Interviewer: The starting design is an antibody Fv against a restriction endonuclease from unclassified Eubacteriales.

Target, possibly a single domain: MDGREFERFCAMLLQKNGFTKVQLTQASGDQGVDILAEKGGVQYAIQCKCYSSDLGNTPVQEVNAGRMIYGRHVGVVMTNRYFTRGAKEAAAQTNVLLWDRDTMKDFMRNI

Starting design: VH: EVQLQQSGPELVKPGASVKMSCKASGYTITSKYSHWVKQKPGQGLEWIGYINLDNGETKYNEKFKGKATLTSDKSSSTAYMELSSLTSEDSAVYYCARGHDFEYWGQGTLVTVSA VL: DIVMTQSPATLSVTPGDRVSLSCRASQSIFEFLHWYRQKSHESPRLLIKYADELESGIPSRFSGSGSGSDFTLSINSVEPEDVGVYYCQNRMGPPITFGSGTKLEIK

Co-folded model of the target and the binder:
């Protein structure tokens, strides 16, 4: 709904938290990746989701595939909500990090 | 527990400058940012900007660029705001606010600009 | 700038009433909205953070709801000490912006 504005907000938060080369991907054909960024030599592919409920496995699977297409070290699902147990289990079996509402609040310390 | 102590009220003439302070005491506040907020008598709240006490980084509401200057002294956990070229429109209470969620507010500094 | 619109401007109630205060943002701010109460001659006090999280030390009769652009502060049973002006705040910024306030008074 306001997904592009959420993506821009997330990108700004990353910039304020020491991430570099922060880039929004193009809206069409993004391959499940909304933001590319780097920190400490690690390359990130990030999907941003601003849903009204907790996130399940699907975003984890999408960003892991997109991470490989963009040639990135780590995938991330970043959200203003929380993740289900199934999402956490899926992420634990992949190179995908889950940045939930609490993580976003930590990033907001710098604005 | 945590207290933000602001400097006392100021009565100043148009065209002058005033510098006010906001010092944290009690627990060490973990948030790096000190925010400033203006409230004219009987009116609402306007965000002025912030300063990062660790590195001096500032961000200003465009409305207050050129009017407000934010500085800090990290060693004393004190933030400062200077208002320049004062006019009657600058007469207000000025609050400092700190904490990640604006949970700590100073008592306010009343500035009265009178000829 | 994100404009925060509060309604009503003034709300006159009887102790024990359930009340709801409205805040609307000119564009989505997701859940990044805080609520404050300012009693006469006092600084603002944080009540609700992130639209629906009650701040520590605030009575449970206060609650918040909403997301996106439409938000509500509810007081389940108003008490006399709840008199004051209530402000919503766009925490997403920049710039951080506040609503014009709702004055709550007792009949």

With each chain numbered sequentially, how does it sit?

Designer: Across a mostly helical surface. Light-chain Phe30, Phe32 and Met92 cover a hydrophobic patch including target Phe6, Phe9 and Met108, while light-chain acids pair with target Arg81, Arg101 and Lys105. The heavy chain meets target Lys16, Arg109 and Asn110. All structures and binding effects here are model predictions, and experiments might disagree.

Interviewer: What about heavy-chain Lys32 to His, with light-chain Phe32 to Ile and Tyr50 to Asp?

Designer: The lysine grazes target Asn110, the phenylalanine covers Phe9, Met104 and Met108, and the tyrosine meets Arg101, Lys105 and Met108. Predicted affinity is lower. No reliable pose emerges, so lost aromatic packing is only a possible cause.

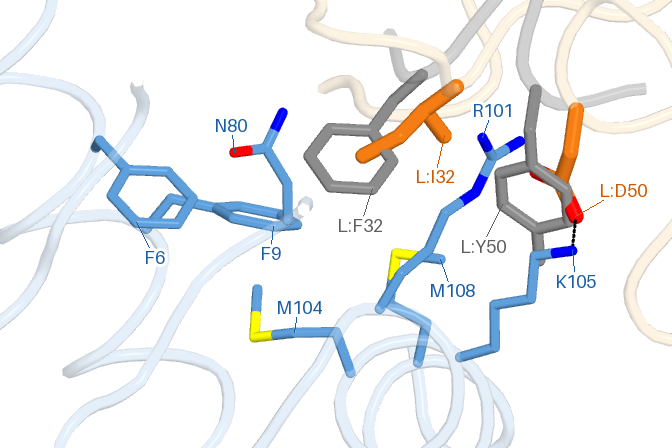
Light-chain Phe32 to Ile and Tyr50 to Asp near target Phe9 and Lys105, with old side chains gray, new ones orange and target residues blue. Only one of the repeated predictions is pictured each time, with dashes for its possible hydrogen bonds; the text counts only contacts that most of the models share.

Interviewer: And heavy-chain Glu57 to Lys and His100 to Trp, with light-chain Met92 to Val?

Designer: The originals contact target Lys16, Arg109 and Phe9, respectively. This candidate is predicted to bind more tightly and becomes the parent sequence, the basis for further swaps. The pose shifts: tryptophan covers target Met108 and Arg109, valine keeps Phe9, and the Lys16 salt bridge disappears. The larger ring may help, though its effect isn't isolated.

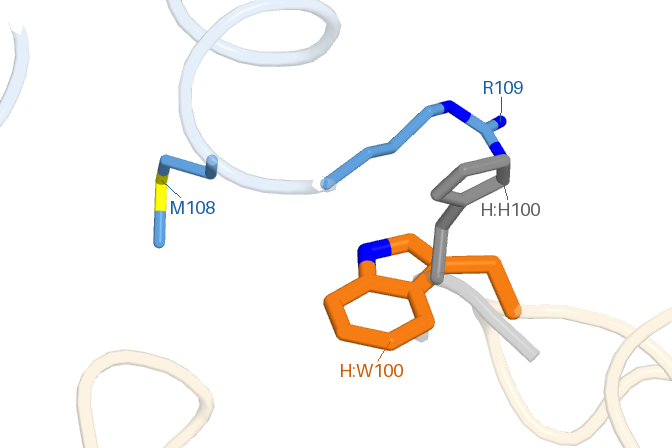
Heavy-chain His100 to Trp beside target Met108 and Arg109.

Interviewer: Light-chain Phe30 to Arg?

Designer: That ring rests against target Glu5, Phe6 and Phe9. The swap is predicted to be severely damaging. The pose is uncertain, but a charged group probably suits this hydrophobic patch poorly.

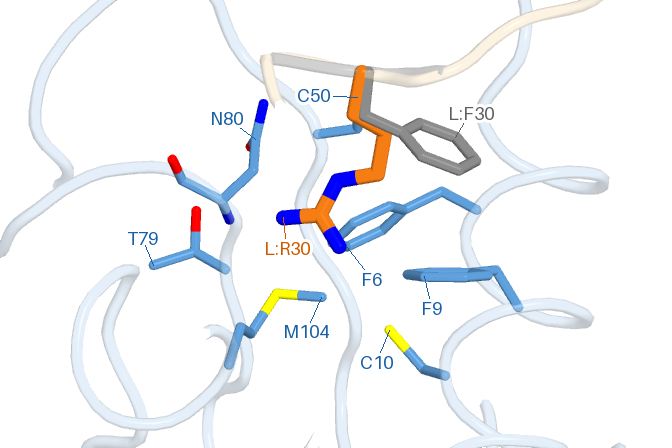
Light-chain Phe30 to Arg, overlaid on the parent pose near target Phe6 and Phe9.

Interviewer: How about light-chain Ser28 to Gly, Phe30 to Pro and Tyr50 to Asn?

Designer: Serine touches target Asp2, phenylalanine that same patch, and tyrosine Lys105. The swaps are predicted to be tolerated, without gain, so the parent sequence stays. Glycine's backbone hydrogen-bonds to target Glu5, proline meets Met1, Phe6 and Phe9, and asparagine makes little contact. Proline may preserve enough nonpolar packing.

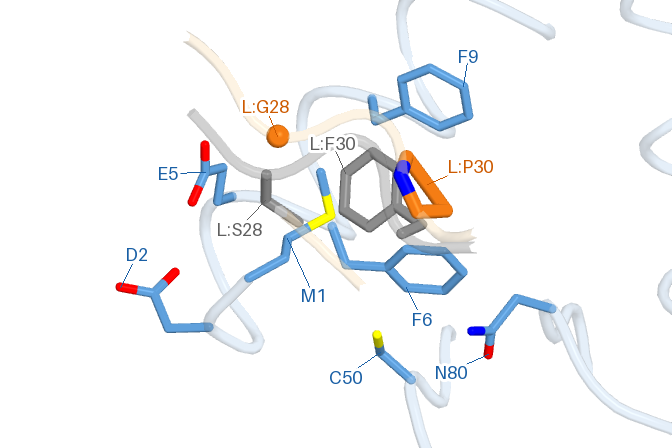
Light-chain Phe30 to Pro and Ser28 to Gly near target Glu5, Phe6 and Phe9.

Interviewer: Light-chain Ser28 to Thr, Tyr50 to Asn and Asp52 to Tyr?

Designer: The first two touch target Asp2 and Lys105; the aspartate pairs with Arg81 and Arg101. Predicted affinity is about unchanged, and none is kept. Threonine reaches target Glu5, while asparagine's backbone and the new tyrosine engage Arg101, perhaps offsetting the lost salt bridges.

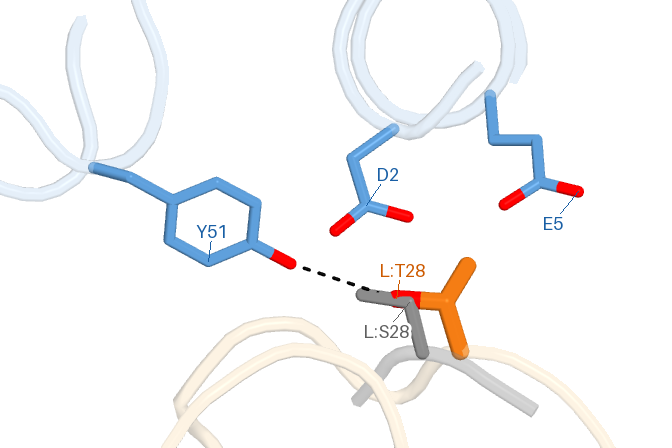
Light-chain Ser28 to Thr near target Asp2, Glu5 and Tyr51.

Interviewer: What happens with light-chain Phe30 to Ser, Phe32 to His and Glu53 to Lys?

Designer: Both rings cover the patch around target Phe9, and the glutamate bridges Arg101 and Lys105. This candidate is far less likely to bind, by the model. Without a dependable pose, I can only suspect lost hydrophobic contact and charge repulsion.

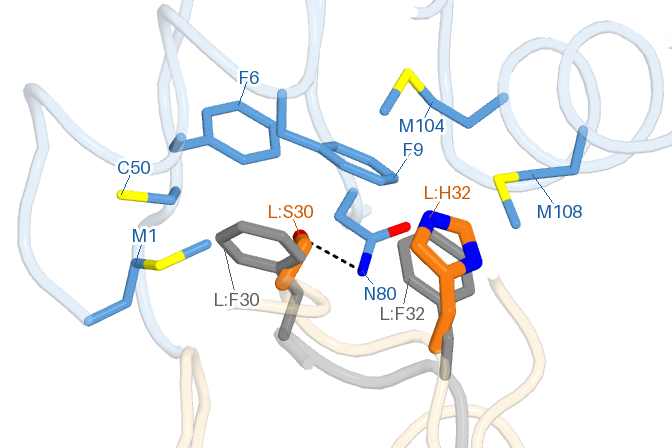
Light-chain Phe30 to Ser and Phe32 to His near target Phe6, Phe9 and Met108.

Interviewer: Heavy-chain Tyr50 to Arg?

Designer: The tyrosine just brushes target Ile111. Arginine is predicted to be neutral and isn't adopted. It hydrogen-bonds to that residue's backbone, a gain possibly cancelled by the cost of shedding water.

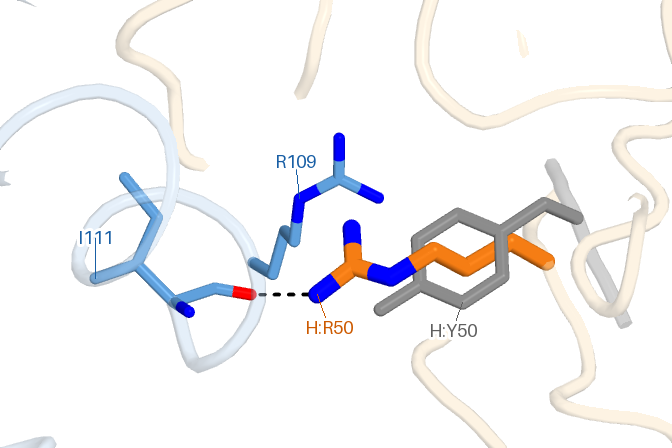
Heavy-chain Tyr50 to Arg beside target Arg109 and Ile111.

Interviewer: And light-chain Pro94 to Leu?

Designer: The proline has no lasting target contact. Leucine is predicted to improve binding and enters the parent sequence. It reaches target Ile111, probably burying more nonpolar surface.

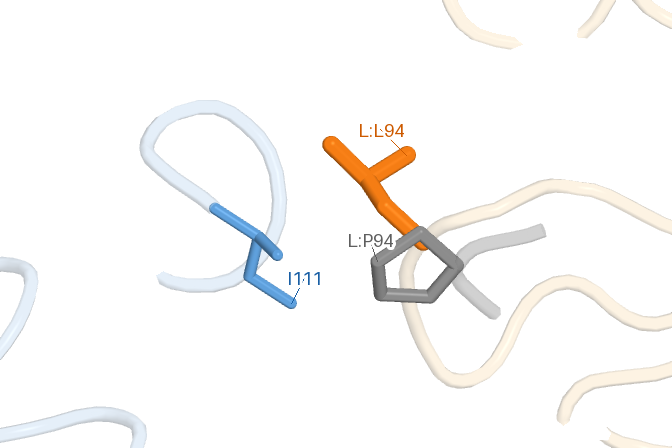
Light-chain Pro94 to Leu beside target Ile111.

Interviewer: Light-chain Phe32 to Leu, Tyr50 to Ile and Glu53 to Gly?

Designer: Phenylalanine covers target Phe9, Met104 and Met108, tyrosine touches Lys105, and glutamate pairs with Arg101 and Lys105. Predicted affinity is much lower. No trustworthy pose shows why, though removing two rings and an acid plausibly costs both packing and charge pairing.

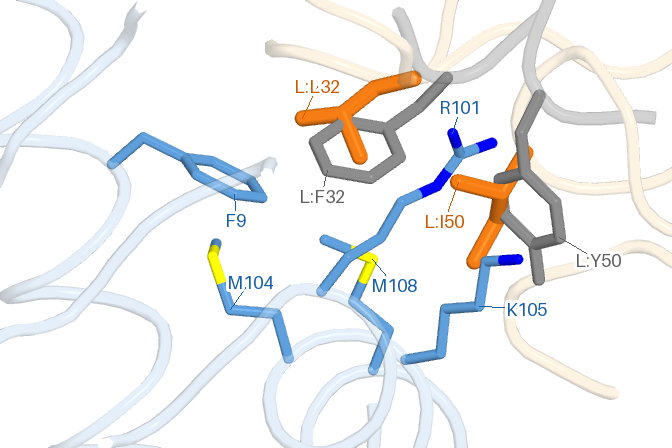
Light-chain Phe32 to Leu and Tyr50 to Ile near target Phe9, Lys105 and Met108.

Interviewer: What about heavy-chain Tyr33 to Leu?

Designer: The tyrosine lies against target Arg109 and hydrogen-bonds to its backbone. The candidate is predicted to bind more weakly. Leucine makes no persistent contact, presumably because it is shorter and lacks a polar tip.

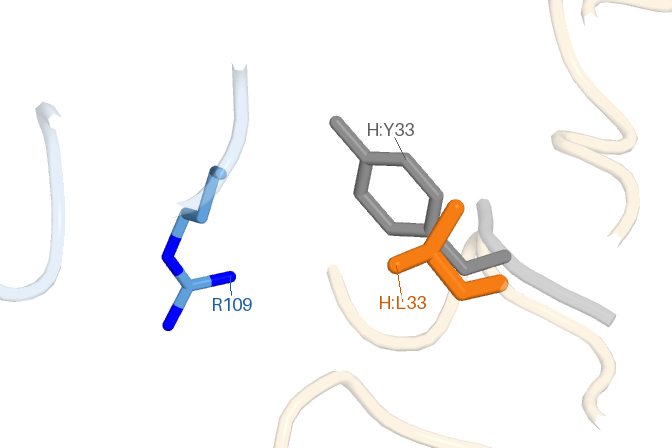
Heavy-chain Tyr33 to Leu near target Arg109.

Interviewer: Heavy-chain Ser31 to Asp?

Designer: The serine doesn't consistently touch the target. The swap is predicted to be advantageous and is carried forward. Aspartate forms a salt bridge with target Arg109, the likely source of the gain.

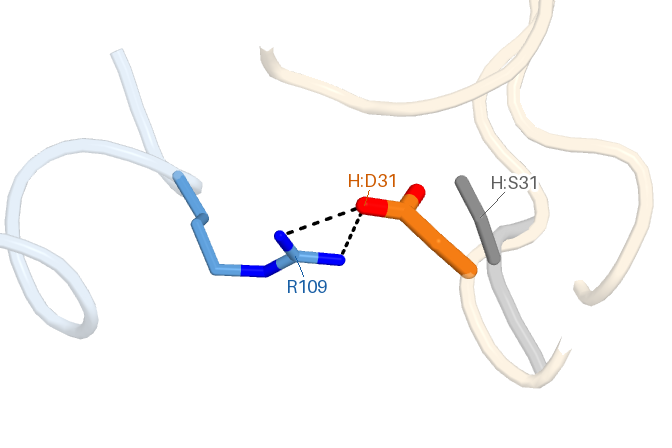
Heavy-chain Ser31 to Asp near target Arg109.

Interviewer: Heavy-chain Tyr33 to His, with light-chain Glu31 to Asp and Val92 to Lys?

Designer: Tyrosine bonds to target Arg109's backbone, glutamate engages Asn80 and Arg101, and valine touches Phe9. Predicted affinity is higher, making this the parent sequence. Those contacts survive, while histidine also packs against target Arg109 and aspartate adds a bridge to Arg81. Either addition could contribute.

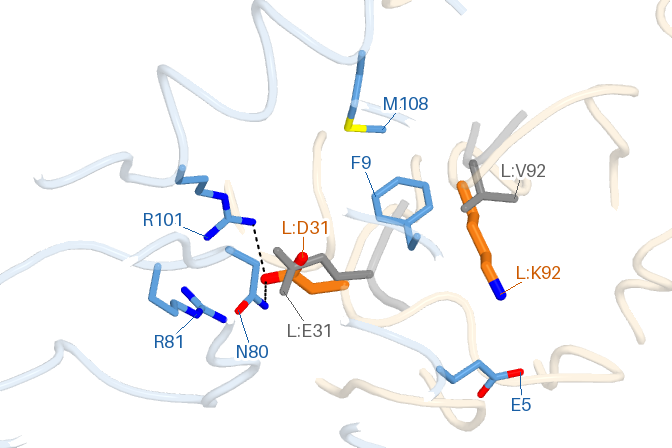
Light-chain Glu31 to Asp and Val92 to Lys near target Phe9, Asn80, Arg81 and Arg101.

Interviewer: How about heavy-chain Ile29 to Leu, His33 to Tyr and Trp100 to Ala?

Designer: Isoleucine has no regular target contact, histidine holds target Arg109, and tryptophan covers Met108 and Arg109. The combination is predicted to impair binding greatly. Leucine stays uninvolved and tyrosine keeps histidine's contacts, but alanine scarcely reaches the target, and neighboring hydrogen bonds vanish. Losing the large ring seems the likeliest cause, though it isn't tested alone.

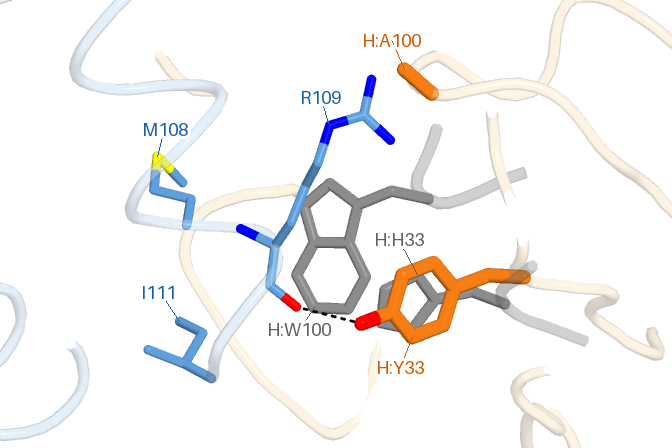
Heavy-chain His33 to Tyr and Trp100 to Ala near target Met108, Arg109 and Ile111.

Interviewer: Heavy-chain His33 to Glu, with light-chain Asp52 to Gln and Leu94 to Phe?

Designer: Histidine contacts target Arg109, aspartate bridges Arg81 and Arg101, and leucine touches Ile111. This candidate is predicted to bind more tightly, and all three swaps are kept. Glutamate pairs with target Arg109, phenylalanine retains Ile111, and glutamine loses contact. Heavy-chain Asp31 also gains a bridge to target Lys105. The new charge pairs may outweigh those lost.

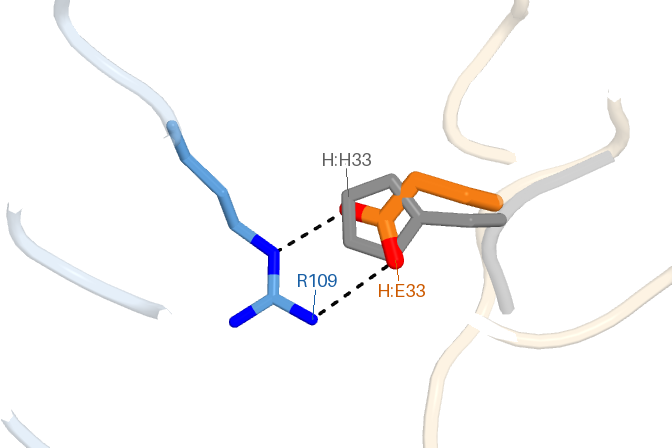
Heavy-chain His33 to Glu beside target Arg109, with the previous binder overlaid on the new pose.

Interviewer: Heavy-chain Glu33 to Gln and Tyr50 to Leu, with light-chain Phe32 to Leu?

Designer: Glutamate pairs with target Arg109, tyrosine skims it, and phenylalanine covers Phe9, Asn80 and Met108. The set is predicted to be very damaging. Glutamine hardly reaches target Arg109, the heavy-chain leucine makes no stable contact, and the light-chain leucine keeps only target Phe9. Lost charge and reduced packing probably both matter.

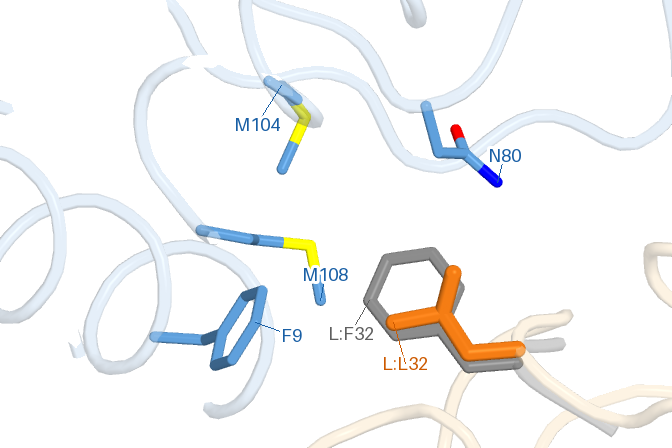
Light-chain Phe32 to Leu near target Phe9, Asn80, Met104 and Met108.

Interviewer: Which design comes out best overall?

Designer: The one carrying heavy-chain Asp31, Glu33, Lys57 and Trp100, with light-chain Asp31, Gln52, Lys92 and Phe94. Its predicted affinity is far higher than the starting design's, and its interface is modelled with confidence.

Final design: VH: EVQLQQSGPELVKPGASVKMSCKASGYTITDKESHWVKQKPGQGLEWIGYINLDNGKTKYNEKFKGKATLTSDKSSSTAYMELSSLTSEDSAVYYCARGWDFEYWGQGTLVTVSA VL: DIVMTQSPATLSVTPGDRVSLSCRASQSIFDFLHWYRQKSHESPRLLIKYAQELESGIPSRFSGSGSGSDFTLSINSVEPEDVGVYYCQNRKGFPITFGSGTKLEIK

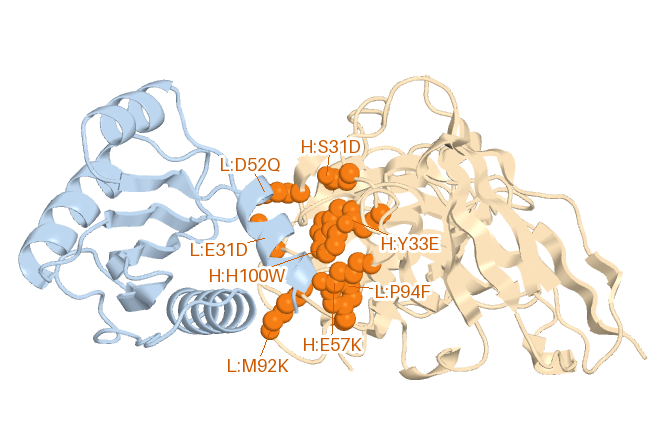
The final complex, with the target pale blue, the binder pale orange and side chains changed from the start as orange spheres.

Interviewer: So what does this target want from a binder?

Designer: The predictions favor hydrophobic packing bordered by acids. That means rings at light-chain 30 and 32 over the patch around target Phe9, tryptophan at heavy-chain 100 against target Met108 and Arg109, and leucine or phenylalanine at light-chain 94 for target Ile111. Acids at heavy-chain 31 and 33 complement target Lys105 and Arg109, while those at light-chain 31 and 53 suit target Asn80, Arg81 and Arg101. Light-chain 28, 50 and 52 appear more forgiving.

The predictions argue against arginine at light-chain 30 and leucine at heavy-chain 33. Judging only from combined swaps, they also discourage shrinking heavy-chain Trp100, replacing light-chain Phe32 or removing the negative charge of light-chain Glu53.